The binder covers a mostly helical patch of a Bifidobacterium protein-tyrosine-phosphatase, where leucines and prolines lie among charged side chains and a helix runs out into a loop.

Target sequence: MKILFVCTGNICRSPMGELLFPRFIADPAITVRSAGTHGLIDHPIAKHSGELMRHDGIDPSAFRSRRLTPAIAQDADLILCFEKAQRADIVTMAPAKHRRTFVLPDFANACSYCAKAGYVRGGSPAARLESVIANADLARPLLPPVHDVADPQGKDTPAFITAHNEIVTALNAIALAVR

The starting design is a helical minibinder of 67 residues: SKKKKEIKYAKKEFSDSNYKEFMSYLSVVIYEPDLYETVLKEVEKDFSKKETKIFEKVYRVYKEERQ

The predicted pose of the binder on its target:
């Protein structure tokens, strides 16, 4: 299963999703990458995001940004973005992925709903994520409104901490449902 | 809530297979309101007149809460 985190620049939010995901969900069948809808090409992680990764015990120095293309989006099995506007851009670029593209907190809510409803099934985290994707339409009308993870770009440390903590909260909820 | 009550009513009125399709159509228009007329045409092909009226009524609740 190929998971793709997508934000705008691929330097602030989606790198944290990529780097943090393995700390919450371990499965040899899962690979995690990231890209940006208007991604910088071959840039390091944003300074504040990198500092937060180091505080989490993760070395971000090898991370390099990339721009989302139709080929990259079409290769992904699950796409996790940070804003409704980013989801709209991704689905416009890759319409066949519309049922596999979610705003990260919204996907966490879908995972939690599916776990309570008995829809989470499979012998591995990857299989359980597939069962959530397959049942997300049954969950959607009953979930809370989609919550964007606000763009911290050009802002100070508190905005990056807020984004980081929302990402961690969402990943923990996903892990509780599928681990 | 109004949303949950209308979904519960639809679940009672639809067959199991049509309820899944109803939720799928509703999920599309919640994400992409501009697709409503396109989705409604598919709903009209797939559902009875009564079921189509239920879909329209349920969507109206979601539309009103956005205003």
């Amino acid at each position: 299963m190929k998971i793709l985190f997508v934000c705008t620049g691929n330097i602030c939010r989606s790198p944290m999703g990529e780097l943090l995901f393995p700390r919450f969900i371990a499965d040899p069948a899962i690979t995690v990458r990231s890209a940006g809808t208007h991604g910088l090409i071959d840039h390091p992680i944003a300074k504040h995001s990198g500092e937060l990764m180091r505080h989490d015990g993760i070395d971000p120095s090898a991370f390099r940004s990339r721009r989302l293309t139709p080929a990259i989006a079409q290769d992904a099995d699950l796409i996790l973005c940070f804003e409704k506007a980013q989801r709209a851009d991704i689905v416009t670029m890759a319409p066949a992925k519309h049922r596999r593209t979610f705003v990260l907190p919204d996907f966490a809510n879908a995972c939690s709903y599916c776990a309570k409803a008995g829809y989470v099934r499979g012998g591995s985290p990857a299989a359980r994520l597939e069962s959530v994707i397959a049942n997300a339409d049954l969950a959607r009308p009953l979930l809370p409104p989609v919550h964007d993870v606000a763009d911290p770009q050009g802002k100070d440390t508190p905005a990056f901490i807020t984004a980081h903590n929302e990402i961690v909260t969402a990943l923990n909820a996903i892990a509780l449902a599928v681990r | 809530s109004k949303k949950k009550k209308e979904i519960k009513y639809a679940k009672k009125e639809f067959s199991d297979s049509n309820y899944k399709e109803f939720m799928s159509y509703l999920s599309v228009v919640i994400y992409e309101p501009d697709l409503y007329e396109t989705v409604l045409k598919e709903v009209e092909k797939d559902f009875s007149k009564k079921e189509t009226k239920i879909f329209e009524k349920v969507y109206r609740v979601y539309k009103e809460e956005r205003q």

All structures and effects on binding described here come from prediction, and none from the laboratory. Each candidate is built from and compared with the template, the best design so far. Changes always name binder residues.

What happens with S27→E? In helix 2, S27 lies against target D137 and R140 and hydrogen-bonds to the D137 backbone.

Result: Predicted affinity is lower. The model cannot place this candidate reliably, but a longer, acidic side chain may be unwelcome beside an aspartate.

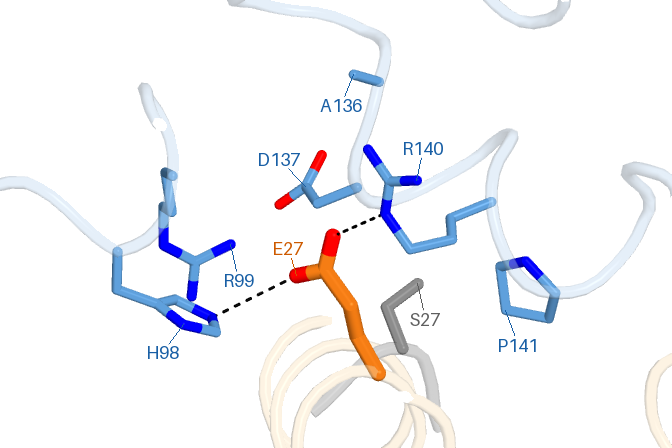
S27→E near target D137 and R140, with the old side chain gray, the new one orange and target residues blue. The close-ups each come from a single predicted structure, whose polar contacts are dashed; the text counts only contacts that most of the models share.

How about Y19→F, which removes a hydroxyl from a helix 2 residue with no consistent target contact?

Result: Computed binding stays about level. The pose is uncertain, though the hydroxyl seems to matter little. The template is unchanged.

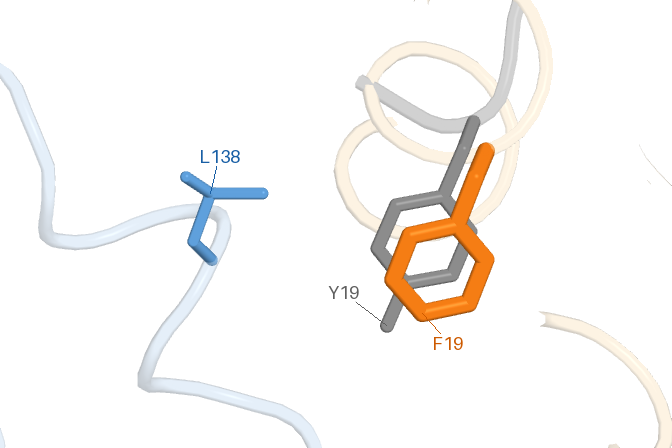
Y19→F beside target L138.

What does L26→R do, given that this helix 2 leucine rests on target P141?

Result: It is predicted to impair binding, and no trustworthy pose emerges. A charged group is probably a poor partner for the nonpolar proline ring.

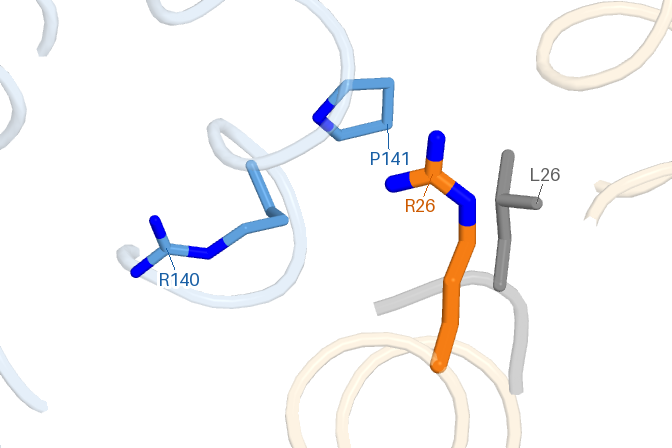
L26→R near target R140 and P141.

And L26→Y, which offers the same P141 an aromatic ring?

Result: Computed binding goes down, again without a dependable pose. Since arginine and tyrosine both fall short, the site may prefer leucine's smaller, wholly nonpolar shape.

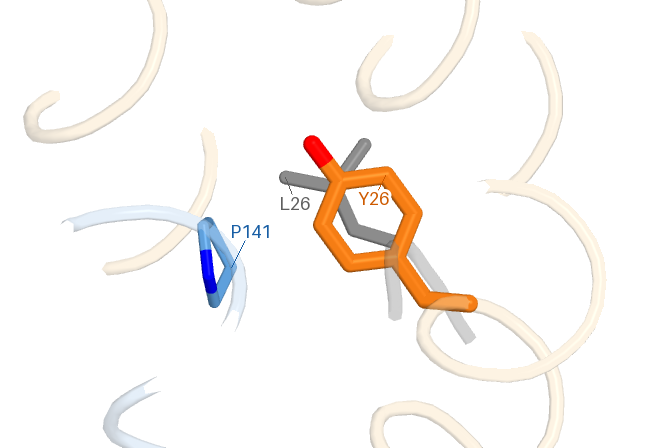
L26→Y beside target P141.

What follows from V28→E, at a helix 2 position that makes no regular contact with the target?

Result: Predicted affinity is higher, and this candidate becomes the template. E28 makes no regular contact either, so the interface does not explain the gain. Glutamate does favor helices more than valine, which might help.

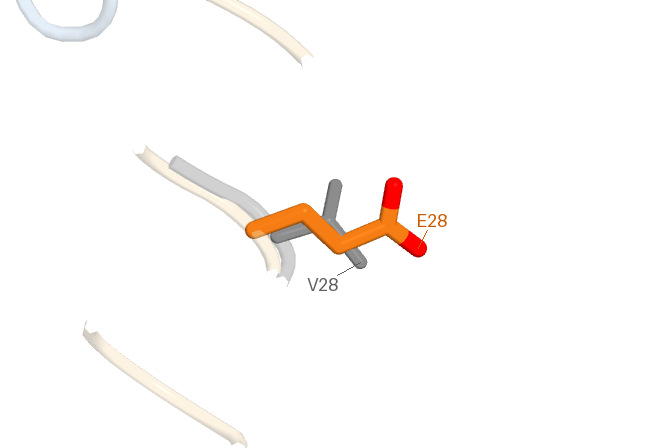
V28→E, with no target residue close enough to draw.

Next, what of Y62→E? This helix 4 tyrosine leans on target P141 and hydrogen-bonds to its backbone.

Result: Predicted affinity hardly moves, and the template stays. E62 loses hold of the target, but binder K3 now bonds to the P141 backbone and binder I7 lies against that proline, perhaps compensating.

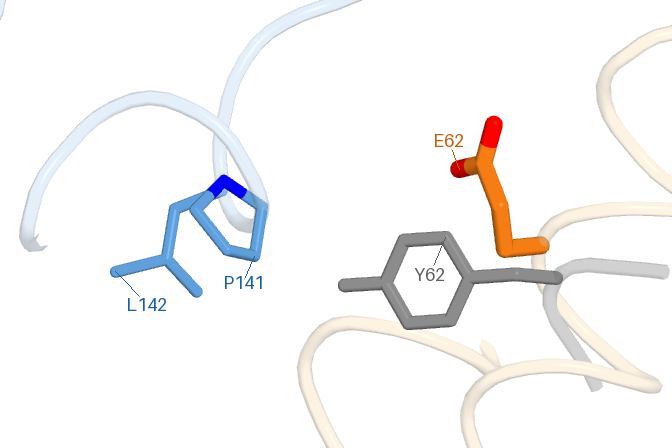
Y62→E near target P141 and L142.

How does K4→I fare, where the helix 1 lysine only grazes target L142?

Result: Computed binding is essentially the same, so the change is not kept. Isoleucine also just grazes L142, probably too lightly for its nonpolar surface to count.

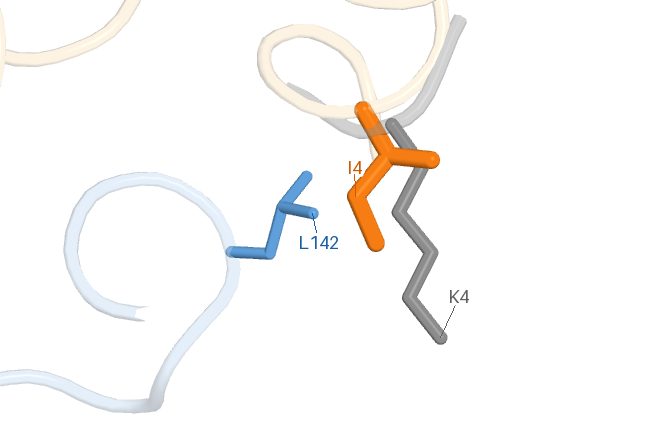
K4→I beside target L142.

What about I30→R, replacing a helix 2 isoleucine that sits against target P141?

Result: The change is expected to enhance affinity greatly, and it enters the template. R30 hydrogen-bonds to the backbone of target L143. Binder K3 now does too, and both K3 and K4 settle against target L142. Arginine's long reach and hydrogen-bond donors plausibly suit the exposed carbonyls where the target's helix ends.

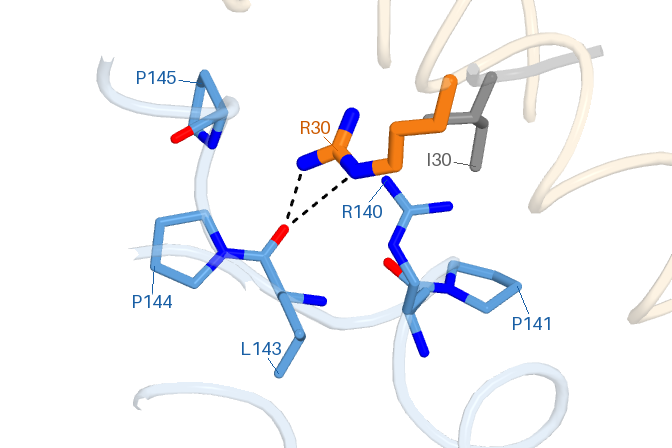
I30→R near target R140, P141 and L143.

What comes of K3→F/R30→I? Both old residues bond to the target's L143 backbone, and K3, in helix 1, also touches L142.

Result: Computed binding goes down sharply. F3 and I30 both rest on target P141, and neither side chain can donate a hydrogen bond. Losing the links to L143 is the likely cost, though the two changes cannot be weighed separately.

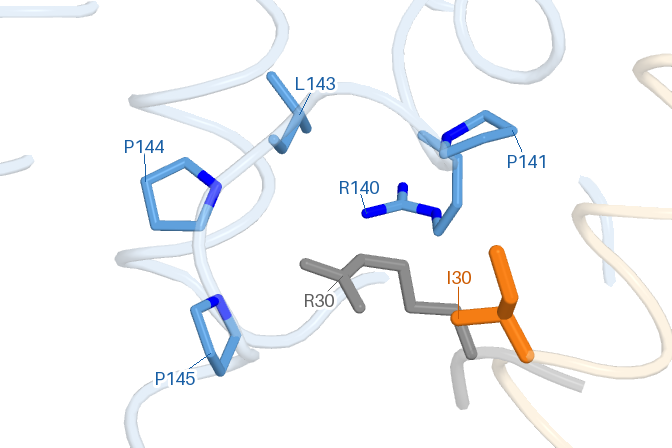
R30→I near target R140, P141 and L143.

How about I7→S/E65→I? I7 in helix 1 covers target P141 and L142, while E65 in helix 4 lies against target P145.

Result: Predicted affinity is far lower, and the pose is unreliable. Serine would offer less nonpolar cover than isoleucine, but either change could be responsible.

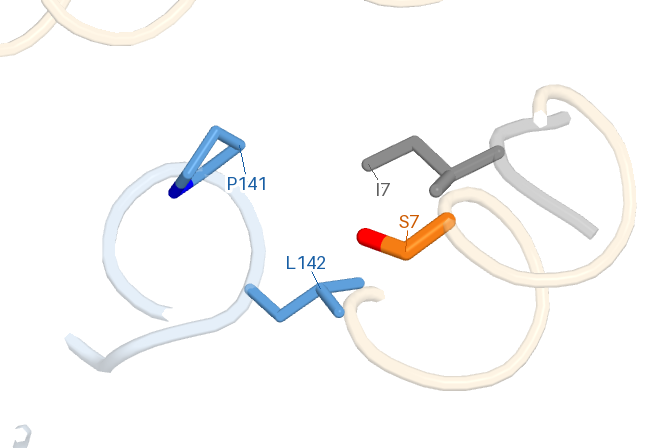
I7→S, overlaid on the template's pose, near target P141 and L142.

What does V58→A do, trimming a helix 4 residue with no lasting target contact?

Result: It is predicted to impair binding severely, leaving no convincing pose. Target contacts offer no explanation; the valine may support the packing of the binder's own helices.

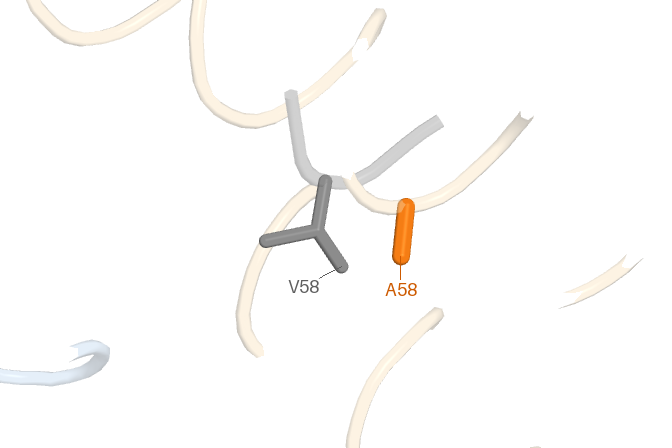
V58→A, with no target residue near enough to show.

And R66→N, near the end of helix 4, where the arginine has no stable contact with the target?

Result: This is expected to reduce affinity greatly. N66 merely brushes target P145. Binder R30 gives up its bond to L143 for a salt bridge with target D106, close to the like charge of target R140, and binder Y62 loses its bond to P141. The cost therefore seems indirect.

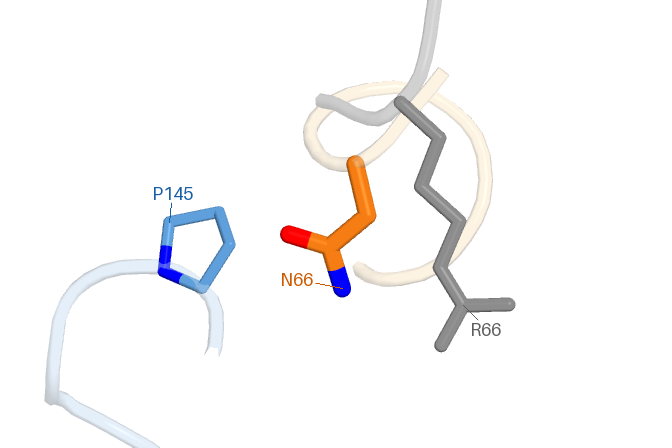
R66→N beside target P145.

What happens when R30→Y replaces the arginine that bonds to the target's L143 backbone?

Result: Computed binding drops steeply. Y30 lies against target R140 without making that bond, and binder K3 and K4 come away from target L142. This single change suggests that R30 helps seat helix 1 as well.

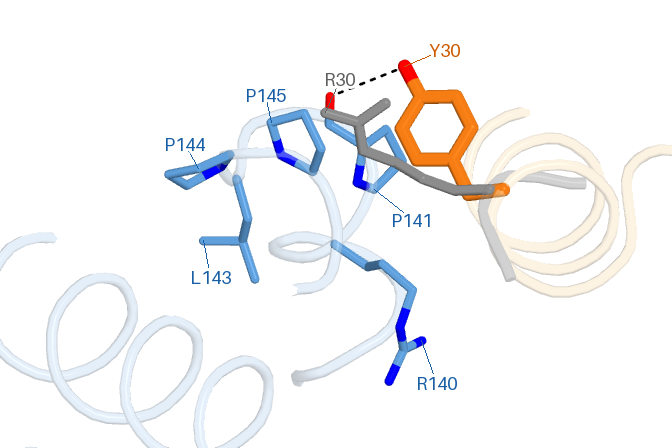
R30→Y near target R140, P141 and L143.

What about F14→M/K20→R? F14 sits in a loop without a consistent target contact, and K20 in helix 2 just brushes target L138.

Result: The pair is predicted to improve binding, and both join the template. R20 lies along L138 and hydrogen-bonds to target N135, while M14 has no steady contact. Arginine's longer reach is a plausible reason, but neither change is tested alone.

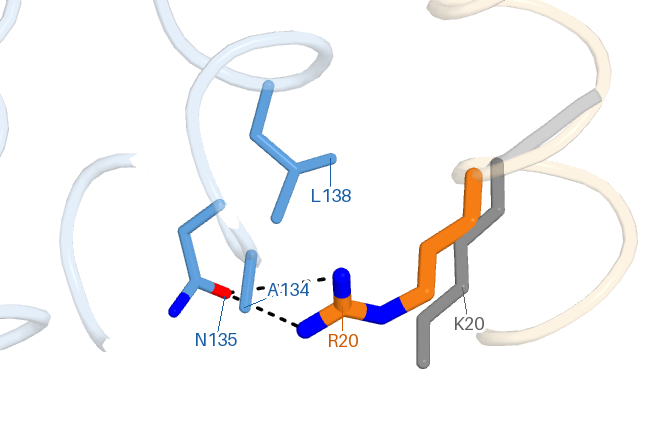
K20→R near target A134, N135 and L138.

How does R66→N behave in this template, where R66 still has no settled target contact?

Result: Once more, predicted affinity is much lower. N66 only skims target P145, and binder R30 again trades L143 for D106. Binder E32 also loses a salt bridge with target R87. The repeat supports an indirect role for R66 in holding the interface in position.

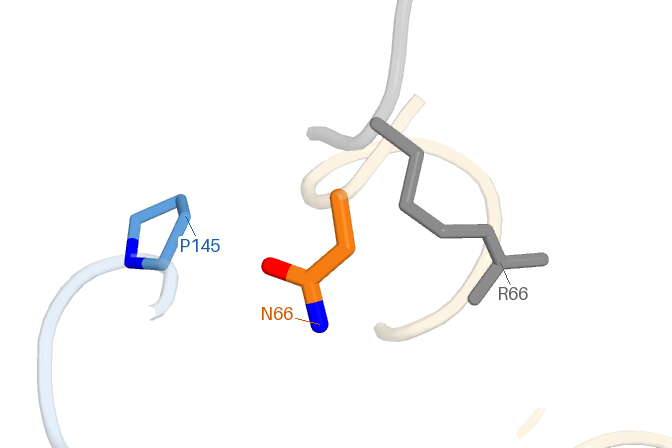
R66→N next to target P145.

What of K3→F/M23→E? K3 touches target L142 and bonds to the L143 backbone, and M23 in helix 2 spans target L138, P141 and L142.

Result: Computed binding goes down a long way, with no reliable pose. Glutamate would put a charge on a nonpolar patch, and phenylalanine cannot make lysine's hydrogen bond. Either or both may be at fault.

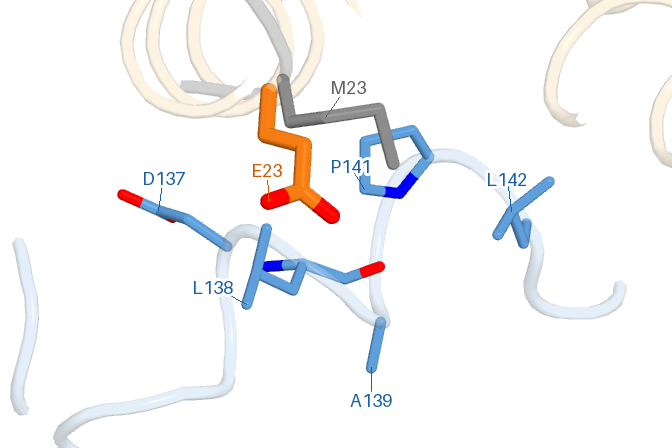
M23→E, overlaid on the template's pose, near target L138, P141 and L142.

What follows from S27→A/R30→E? S27 hydrogen-bonds to target D137 and R140 and touches P141, while R30 bonds to the backbone of R140 and L143.

Result: The pair is expected to reduce affinity substantially. A27 rests on R140 and P141 without hydrogen bonds, E30 hardly reaches them, and binder K3 lets go of L142 and L143. Alanine has no hydroxyl and glutamate cannot donate to carbonyls, so both may contribute.

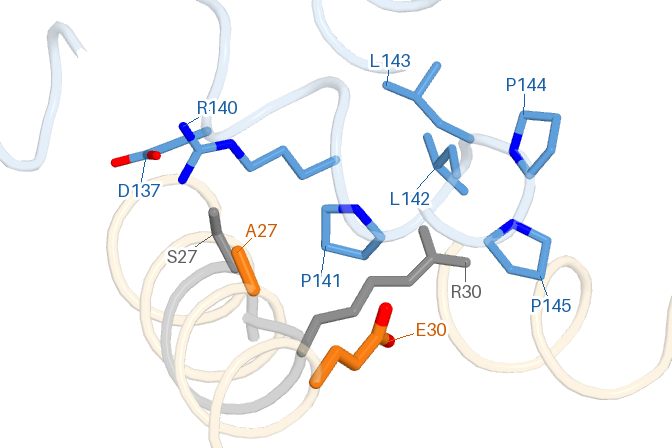
S27→A/R30→E near target D137, R140, P141 and L143.

The best design carries F14→M/K20→R/V28→E/I30→R. Its predicted affinity is far higher than the starting design's, and its interface is modelled with confidence.

Final sequence: SKKKKEIKYAKKEMSDSNYREFMSYLSEVRYEPDLYETVLKEVEKDFSKKETKIFEKVYRVYKEERQ

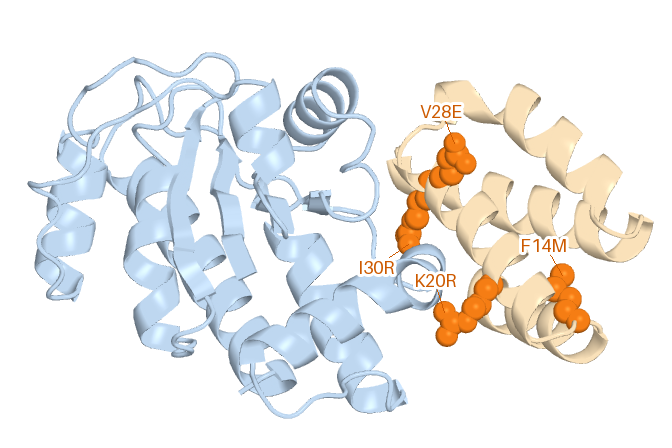
The final complex, with the target pale blue, the binder pale orange and side chains that differ from the start as orange spheres.

The predictions favor a binder that covers target L138, P141 and L142 with nonpolar side chains, here I7, M23 and L26, and surrounds that patch with hydrogen bonds. The clearest preference is for arginine at binder position 30, which reaches the backbone of target R140 and L143, joined at L143 by binder K3. Small polar residues, binder S24 and S27, meet target D137. At the edges, binder Y31 bonds to target D106, E32 pairs with target R87, and R20 reaches target N135, although their individual worth is untested.

The predictions disfavor isoleucine or tyrosine at binder position 30, arginine or tyrosine at 26, and glutamate at 27. Glutamate at 23 or 30 is suspect, though seen only in paired changes. Binder positions 4, 19 and 62 tolerate the changes tried. Away from direct contact, the predictions favor glutamate at 28 and keeping V58 and R66, so a residue that does not touch the target is not automatically free to change.